# Minibinder substitutions against a DUF4314 domain-containing protein

A binding site made mostly of loops, with acidic side chains and histidines lying near exposed aliphatic ones, poses a mixed chemical problem: a binder has to cover the nonpolar groups without burying polar ones unpaired. The target here, a DUF4314 domain-containing protein from Streptomycetaceae, presents such a site to an 84-residue minibinder.

Target sequence: MEPEFSVGDRIKVVLCTDEHDPIPAGATGTVTHWNPHPLVRQLGIAWDAPHAHRRLMLTLVGDGDRVARL

Starting binder sequence: STRAIPITENQARRMIELLQREAAEGKKEGEDPMVIRALEILIRLLQEFLREGRSEQVFDRSIPKLVVSLFKTVLRIVREAEAQ

In silico complex, binder last:
Amino acid sequence: MEPEFSVGDRIKVVLCTDEHDPIPAGATGTVTHWNPHPLVRQLGIAWDAPHAHRRLMLTLVGDGDRVARL
Amino acid sequence: STRAIPITENQARRMIELLQREAAEGKKEGEDPMVIRALEILIRLLQEFLREGRSEQVFDRSIPKLVVSLFKTVLRIVREAEAQ
Repeated sequence: MEPEFSVGDRIKVVLCTDEHDPIPAGATGTVTHWNPHPLVRQLGIAWDAPHAHRRLMLTLVGDGDRVARL
Repeated sequence: STRAIPITENQARRMIELLQREAAEGKKEGEDPMVIRALEILIRLLQEFLREGRSEQVFDRSIPKLVVSLFKTVLRIVREAEAQ
């Protein structure tokens, strides 16, 4: 099976559910880390400007964060 | 506002059982140490929850995001199982 995400993949935020400082929909970045464990599904991202200072990882479980591939 | 998450004693016990199995299996399979650590932190939080007799869980900013995400995910699984 091909992995759902690989380092270097380009993504765009569809929904970020972070309660404190969500990254807005439409923000883009490059995948730096992917953990496919069903309870984890954590996506590390090097964010493009204007969000390059952000270090927020996305969690793609249940009704959590969502991304689209570019 | 929505920082307190209600959980029942039965839900907490079922969550601990699931997490202990995942942590044990992850250790055997060589899972990412950061994931193992997060599972263990969450188990301890839930054990403390039970010892204190609480009815809701609050996460402050010192708690890693992965731990909070695991909590919400595992609680969802346990709640869905209760509905069957």

All structures are models, and every statement about binding is a prediction computed from them rather than a measurement.

In the starting complex, binder helix 3 supplies most of the interface. Its L66 rests against target V40, and its L70, T73 and V74 against target L39, while its K65 and K72 form salt bridges with target D18 and E19, respectively. Binder E22 in helix 1 and V35 in helix 2 also meet the target loop that runs from H37 to V40. Each mutant is made from, and compared with, the best design so far, called the incumbent. Substitutions always refer to the binder.

## T73→R

Arginine replaces T73, a helix 3 residue that lies against target L39. The mutant is disfavored by the calculation. It cannot be placed reliably on the target, so its contacts are unknown, but a long, charged side chain is plausibly a poor neighbor for leucine.

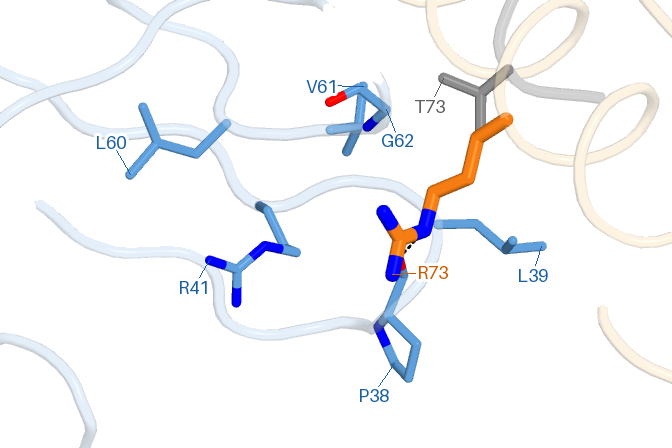
T73→R is shown with the old side chain in gray, the new one in orange and target residues, including P38, L39 and V61, in blue. Dashes in these pictures mark polar contacts in a single prediction; some don't hold up in repeat predictions, and the text doesn't count them.

## T73→F

The same threonine beside target L39 becomes phenylalanine. The result is a predicted loss, again without a dependable bound structure. Since a charged and an aromatic replacement both fall short, limited room is a likelier explanation than polarity alone.

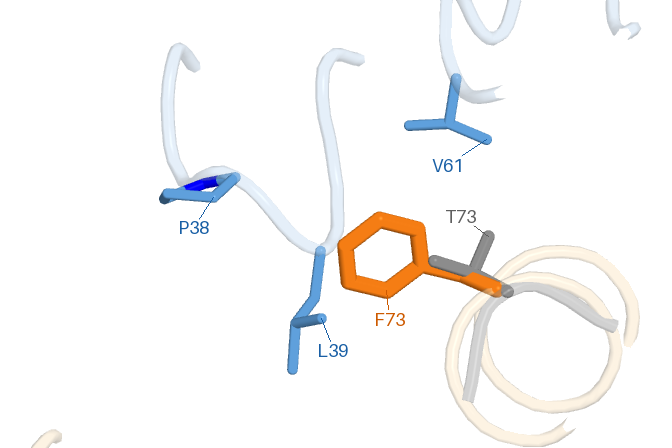
T73→F is laid onto the earlier design's pose, beside target P38, L39 and V61.

## R3→I

Isoleucine takes the place of R3, which sits in the binder's first strand and only grazes target H20. The substitution is predicted to boost binding, and this mutant becomes the incumbent. I3 packs against target E19, and hydrogen bonds appear elsewhere, from binder S1 to target H20 and from binder S69 to target T59. A β-branched residue suits a strand and can cover the methylene groups of a glutamate, which may help the N-terminus settle against this loop.

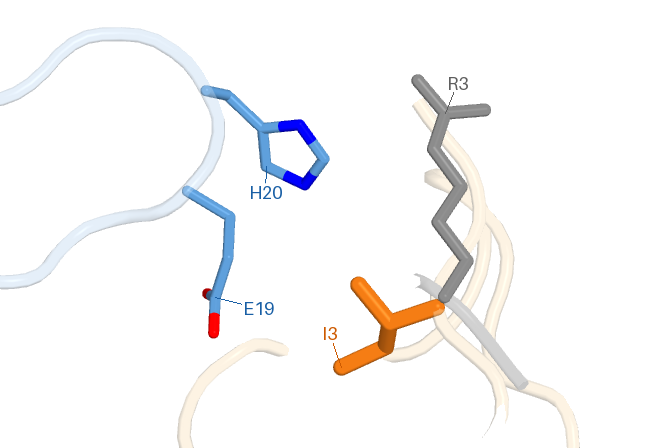
R3→I is shown with target E19 and H20.

## R76→V

Binder R76, in helix 3, makes marginal contact with target G62 and is changed to valine. A large predicted loss follows, and the model finds no settled binding mode. So light a contact does not explain the effect, although the arginine's attraction to nearby target D63 may contribute.

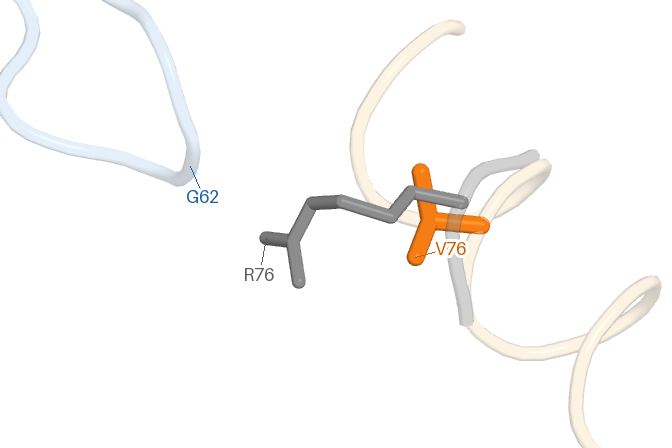
R76→V is shown with target G62.

## E31→N

Asparagine replaces E31, a binder loop residue that hydrogen-bonds to target N35. The change is predicted to be deleterious. N31 merely brushes target H37, and binder T73 and V74 lose their packing against target L39. The shorter, neutral side chain apparently cannot maintain the hydrogen bond, which may let the binder shift on the target.

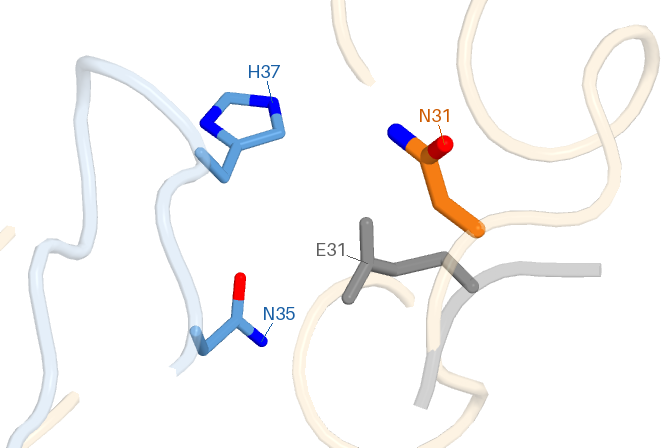
E31→N is shown with target N35 and H37.

## K65→E

In helix 3, K65 pairs with target D18 and lies along target L56, and this mutant puts glutamate there. The calculation strongly disfavors it and yields no trustworthy complex. The likely cause is that charge reversal turns a salt bridge into repulsion between carboxylates.

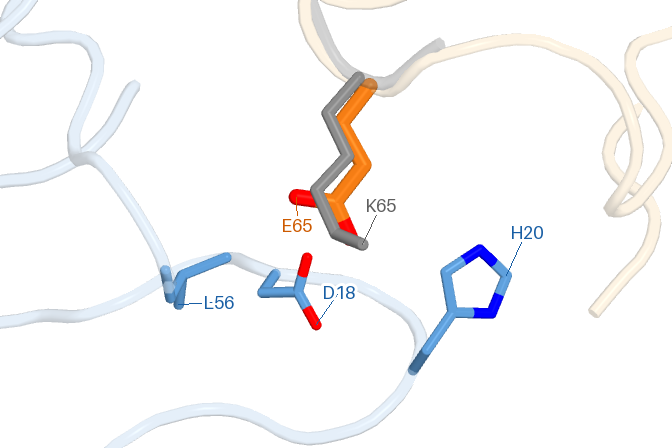
K65→E is laid onto the earlier design's pose, with target D18, H20 and L56.

## M34→Q

Glutamine is substituted for M34, a helix 2 residue that just reaches target Q42. The substitution is predicted to be neutral and is not carried forward. Q34 has no persistent target contact, and the hydrogen bond from binder S1 to target H20 disappears. Position 34 seems peripheral enough to accept either side chain.

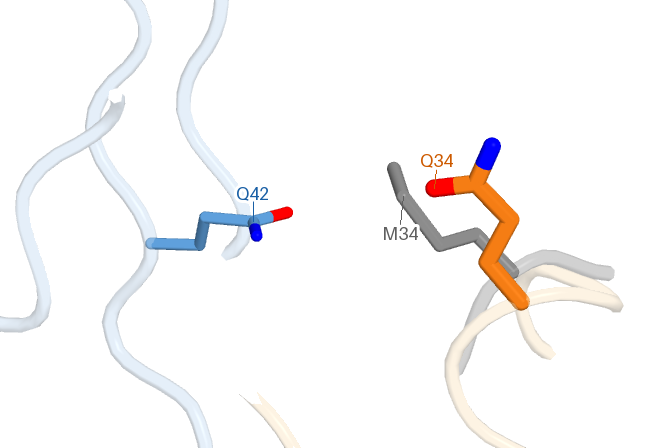
M34→Q is shown with target Q42.

## E22→I

Binder E22, in helix 1, hydrogen-bonds to target H37 and leans on target L39; here it becomes isoleucine. This is predicted to diminish binding sharply, and the bound arrangement is left uncertain. Isoleucine could offer nonpolar surface to the leucine but has no side-chain acceptor for the histidine, which suggests that the polar contact matters.

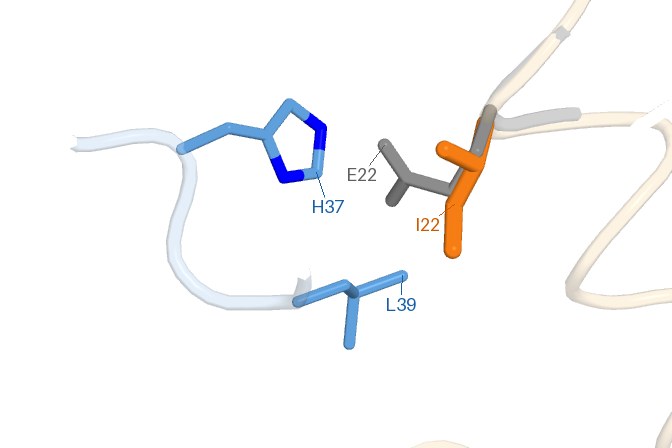
E22→I is laid onto the earlier design's pose, beside target H37 and L39.

## E31→S

Serine replaces loop residue E31, the hydrogen-bond partner of target N35. The predicted loss is large, with no reliable placement of the binder. Serine is shorter than asparagine and fares worse, consistent with a need for glutamate's reach and perhaps its charge.

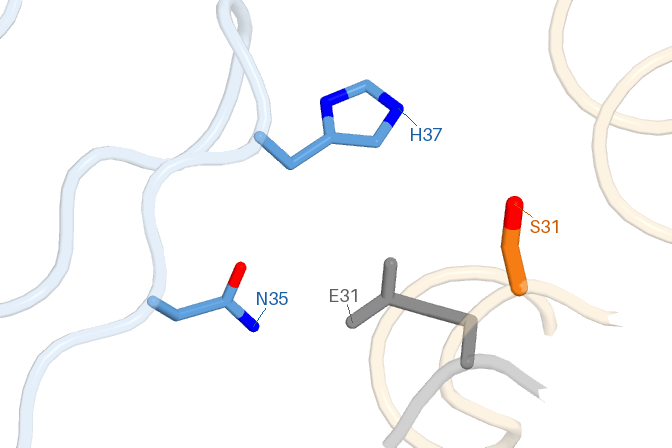
E31→S is shown with target N35 and H37.

## S1→A

The binder's N-terminal S1, hydrogen-bonded to target H20 in the incumbent, becomes alanine. The mutant is heavily disfavored by the calculation, and its contacts cannot be assigned. Removal of the hydroxyl is the obvious suspect, yet M34→Q loses the same hydrogen bond at no predicted cost. The contacts therefore do not explain this result.

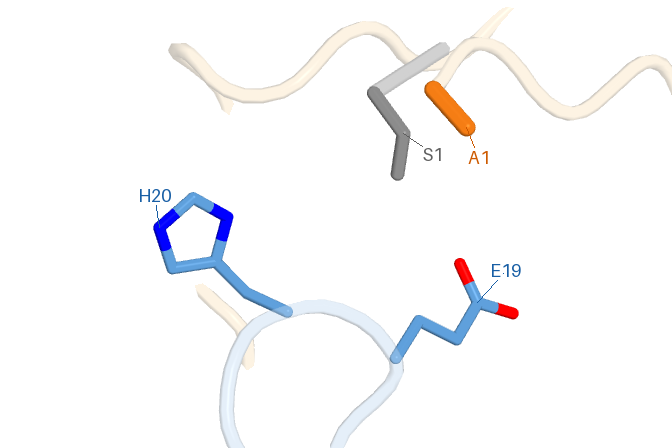
S1→A is shown with target E19 and H20.

## V74→F

Phenylalanine replaces V74, part of the helix 3 surface that meets target L39. The substitution is predicted to be strongly deleterious. No well-defined complex emerges, possibly because the ring crowds the space that the target leucine occupies.

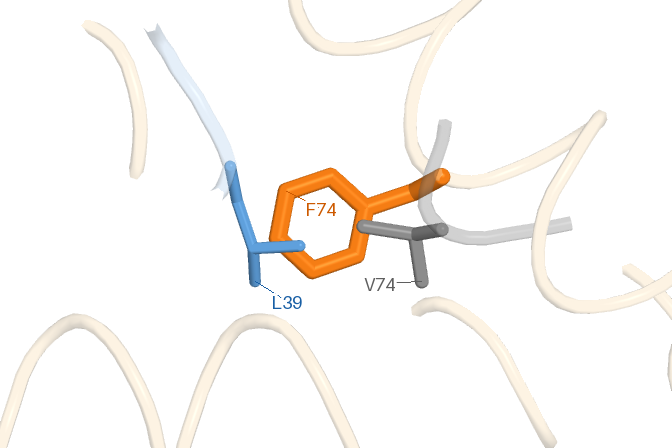
V74→F is shown with target L39.

## L18→F and L70→F

Two binder leucines become phenylalanine: L18 in helix 1, which skims target L39, and L70 in helix 3, which packs against it. Together they give a large predicted loss and no credible bound geometry. Excess bulk around target L39 is a reasonable inference, though the effect cannot be divided between the substitutions.

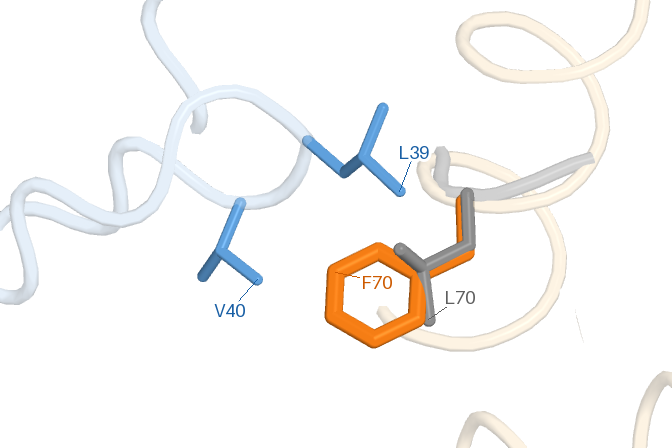
L70→F is laid onto the earlier design's pose, with target L39 and V40.

## R61→L and R76→Y

Binder loop residue R61, which rests on target H20, becomes leucine, while R76, at the edge of target G62, becomes tyrosine. The pair is predicted to diminish binding greatly, and the model cannot position the mutant with confidence. Removing two positive charges may weaken attraction to this acidic target. That reading agrees with R76→V, but neither substitution is isolated here.

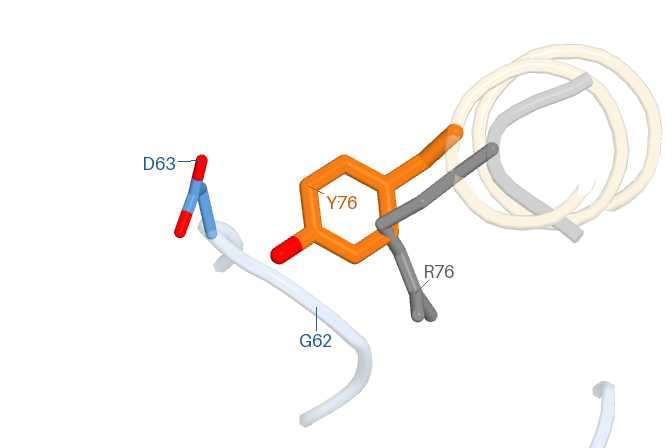
R76→Y is shown with target G62 and D63.

## L70→Y

Tyrosine replaces L70, in contact with target L39, with no accompanying change. The calculation disfavors it by a wide margin and leaves the binding mode unresolved. Both mutants with an aromatic ring at position 70 fare badly, suggesting that the space is too tight for one.

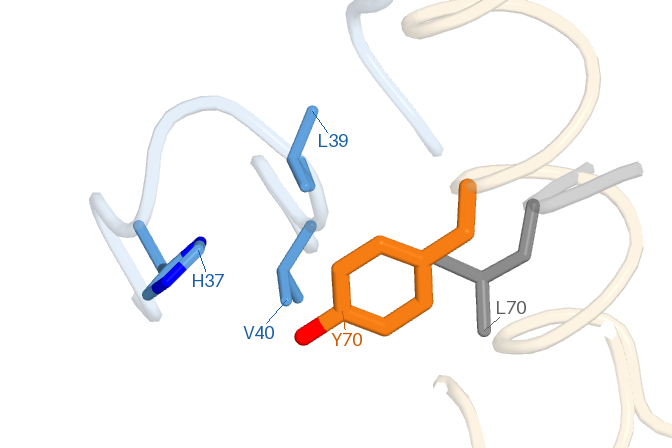
L70→Y is shown with target H37, L39 and V40.

## L39→F

The binder's own L39, in helix 2, has no consistent contact with the target and is changed to phenylalanine. The result is a predicted gain, and the new incumbent carries both R3→I and L39→F. Binder F39 packs against target V40. The larger side chain probably spans a gap that leucine leaves open, burying more nonpolar surface.

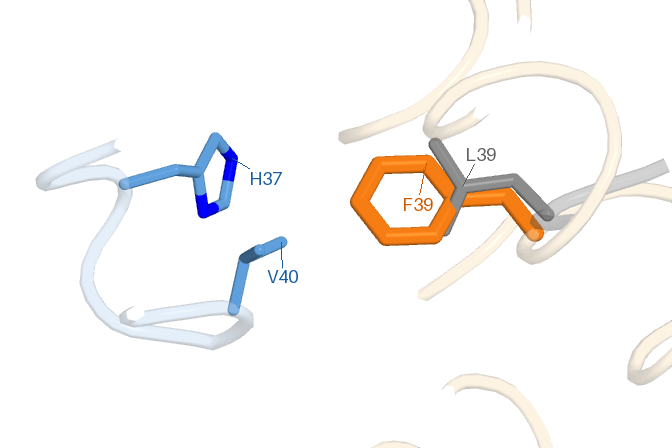
Binder L39→F is shown with target H37 and V40.

## F39→T and R61→S

Threonine replaces binder F39, which covers target V40, and serine replaces binder R61, which in this incumbent both packs against and hydrogen-bonds to target H20. The combination is predicted to be highly deleterious, and no dependable structure results. Both new side chains may be too short to reach the former partners, although their separate effects are unknown.

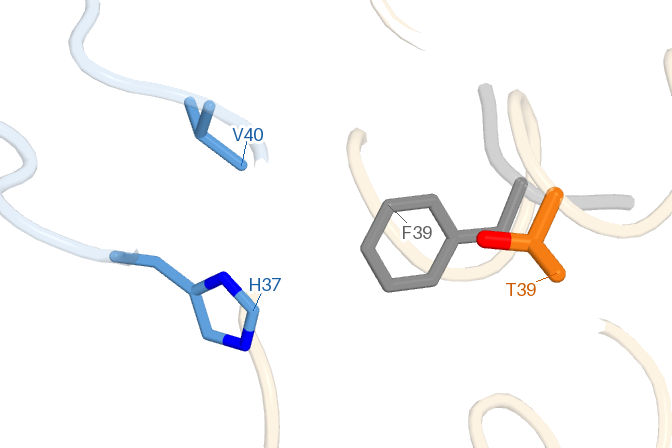
F39→T is shown with target H37 and V40.

## S69→Y

Helix 3 residue S69 sits against target T59 and hydrogen-bonds to it, and this mutant carries tyrosine instead. Binding is predicted to diminish markedly. Y69 makes only glancing contact with target D18, Q42, L56 and T59. Binder I3 and F39 lose their packing on target E19 and V40, and binder E31 trades its hydrogen bond to target N35 for packing against target H37. Such widespread changes suggest that the ring does not fit and displaces the binder.

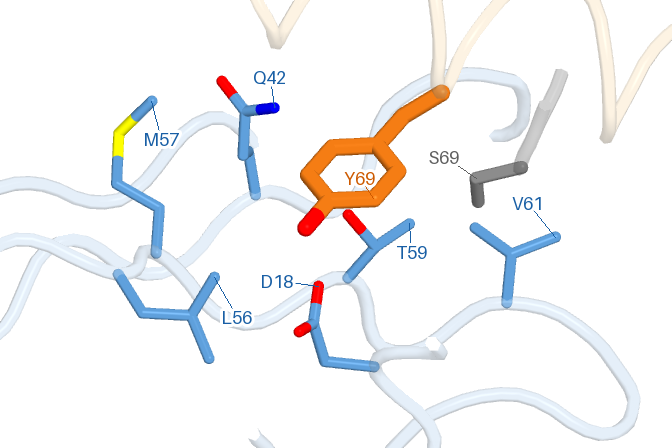
S69→Y is shown with target residues including D18, Q42, L56 and T59.

## V68→R and L70→V

Two helix 3 positions change together: V68, which lacks a stable target contact, becomes arginine, and L70, which lies against target L39, becomes valine. The mutant is favored by the calculation, and both substitutions pass into the incumbent. R68 forms salt bridges with target D18 and E19, whereas V70 only lightly touches target L39 and V40. Binder F39 gains packing against target L39, and binder K65 against target D18. The added charge plausibly complements the acidic loop, and the smaller valine may let F39 approach the target leucine, but neither substitution can be credited alone.

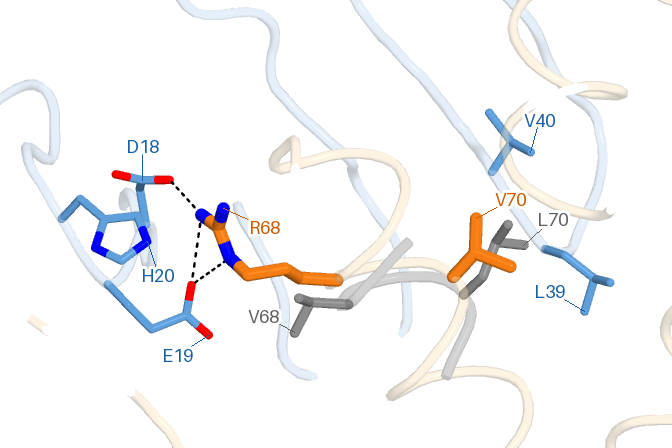
V68→R and L70→V are shown with target D18, E19, H20, L39 and V40.

## R61→P

Proline replaces R61, the binder loop residue resting against target H20. This brings a predicted loss, so the incumbent is retained. P61 still packs against the histidine, and the contacts thus offer no explanation. The missing positive charge or proline's restricted backbone could be responsible.

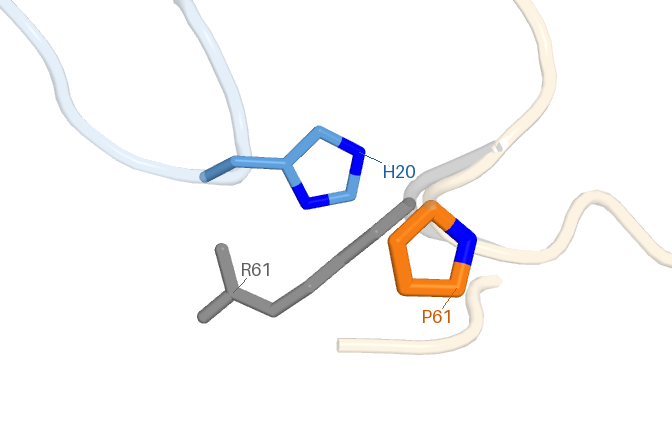
R61→P is shown with target H20.

## The final design

The best design overall combines R3→I, L39→F, V68→R and L70→V. It shows a large predicted gain over the starting binder, and its interface is modeled with confidence.

Final binder sequence: STIAIPITENQARRMIELLQREAAEGKKEGEDPMVIRAFEILIRLLQEFLREGRSEQVFDRSIPKLVRSVFKTVLRIVREAEAQ

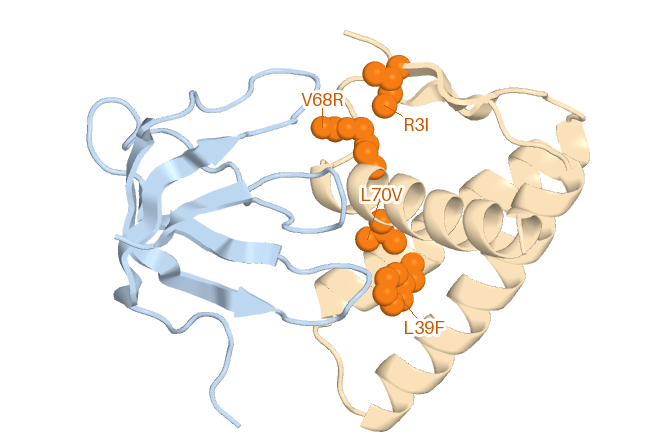
The whole final complex is shown with the target in pale blue, the binder in pale orange and the side chains that differ from the start as orange spheres.

## What this target wants from a binder

The predictions favor long, basic side chains on helix 3, facing the target's acidic loops. In the final model, binder R68 pairs with target D18 and E19, binder K72 with target E19, and binder R76 with target D63. Binder K65 now pairs with target D65 while packing against target D18 and L56. Placement appears to matter as well as charge, since isoleucine is preferred to arginine at binder position 3, even beside target E19.

Around target L39 and V40, the predictions favor a largely nonpolar surface of graded size. Helix 2 contributes V35 and the aromatic F39, while helix 3 does best with compact residues: V70 (assessed only together with R68), T73 and V74. Hydrogen bonds flank this patch, with glutamates at binder positions 22 and 31 reaching target H37 and N35, and a small serine at binder position 69 meeting target T59. Binder S1 and R61 are also best retained, though the reasons are less clear.

The calculation argues against aromatic residues at binder positions 69, 70, 73 and 74, arginine at 73, shorter neutral residues at 31 and isoleucine at 22. It likewise disfavors reversing the charge at 65 or removing it at 76. Where added size is favored, at binder positions 39 and 68, it extends a side chain that previously had no steady contact toward target residues of complementary chemistry.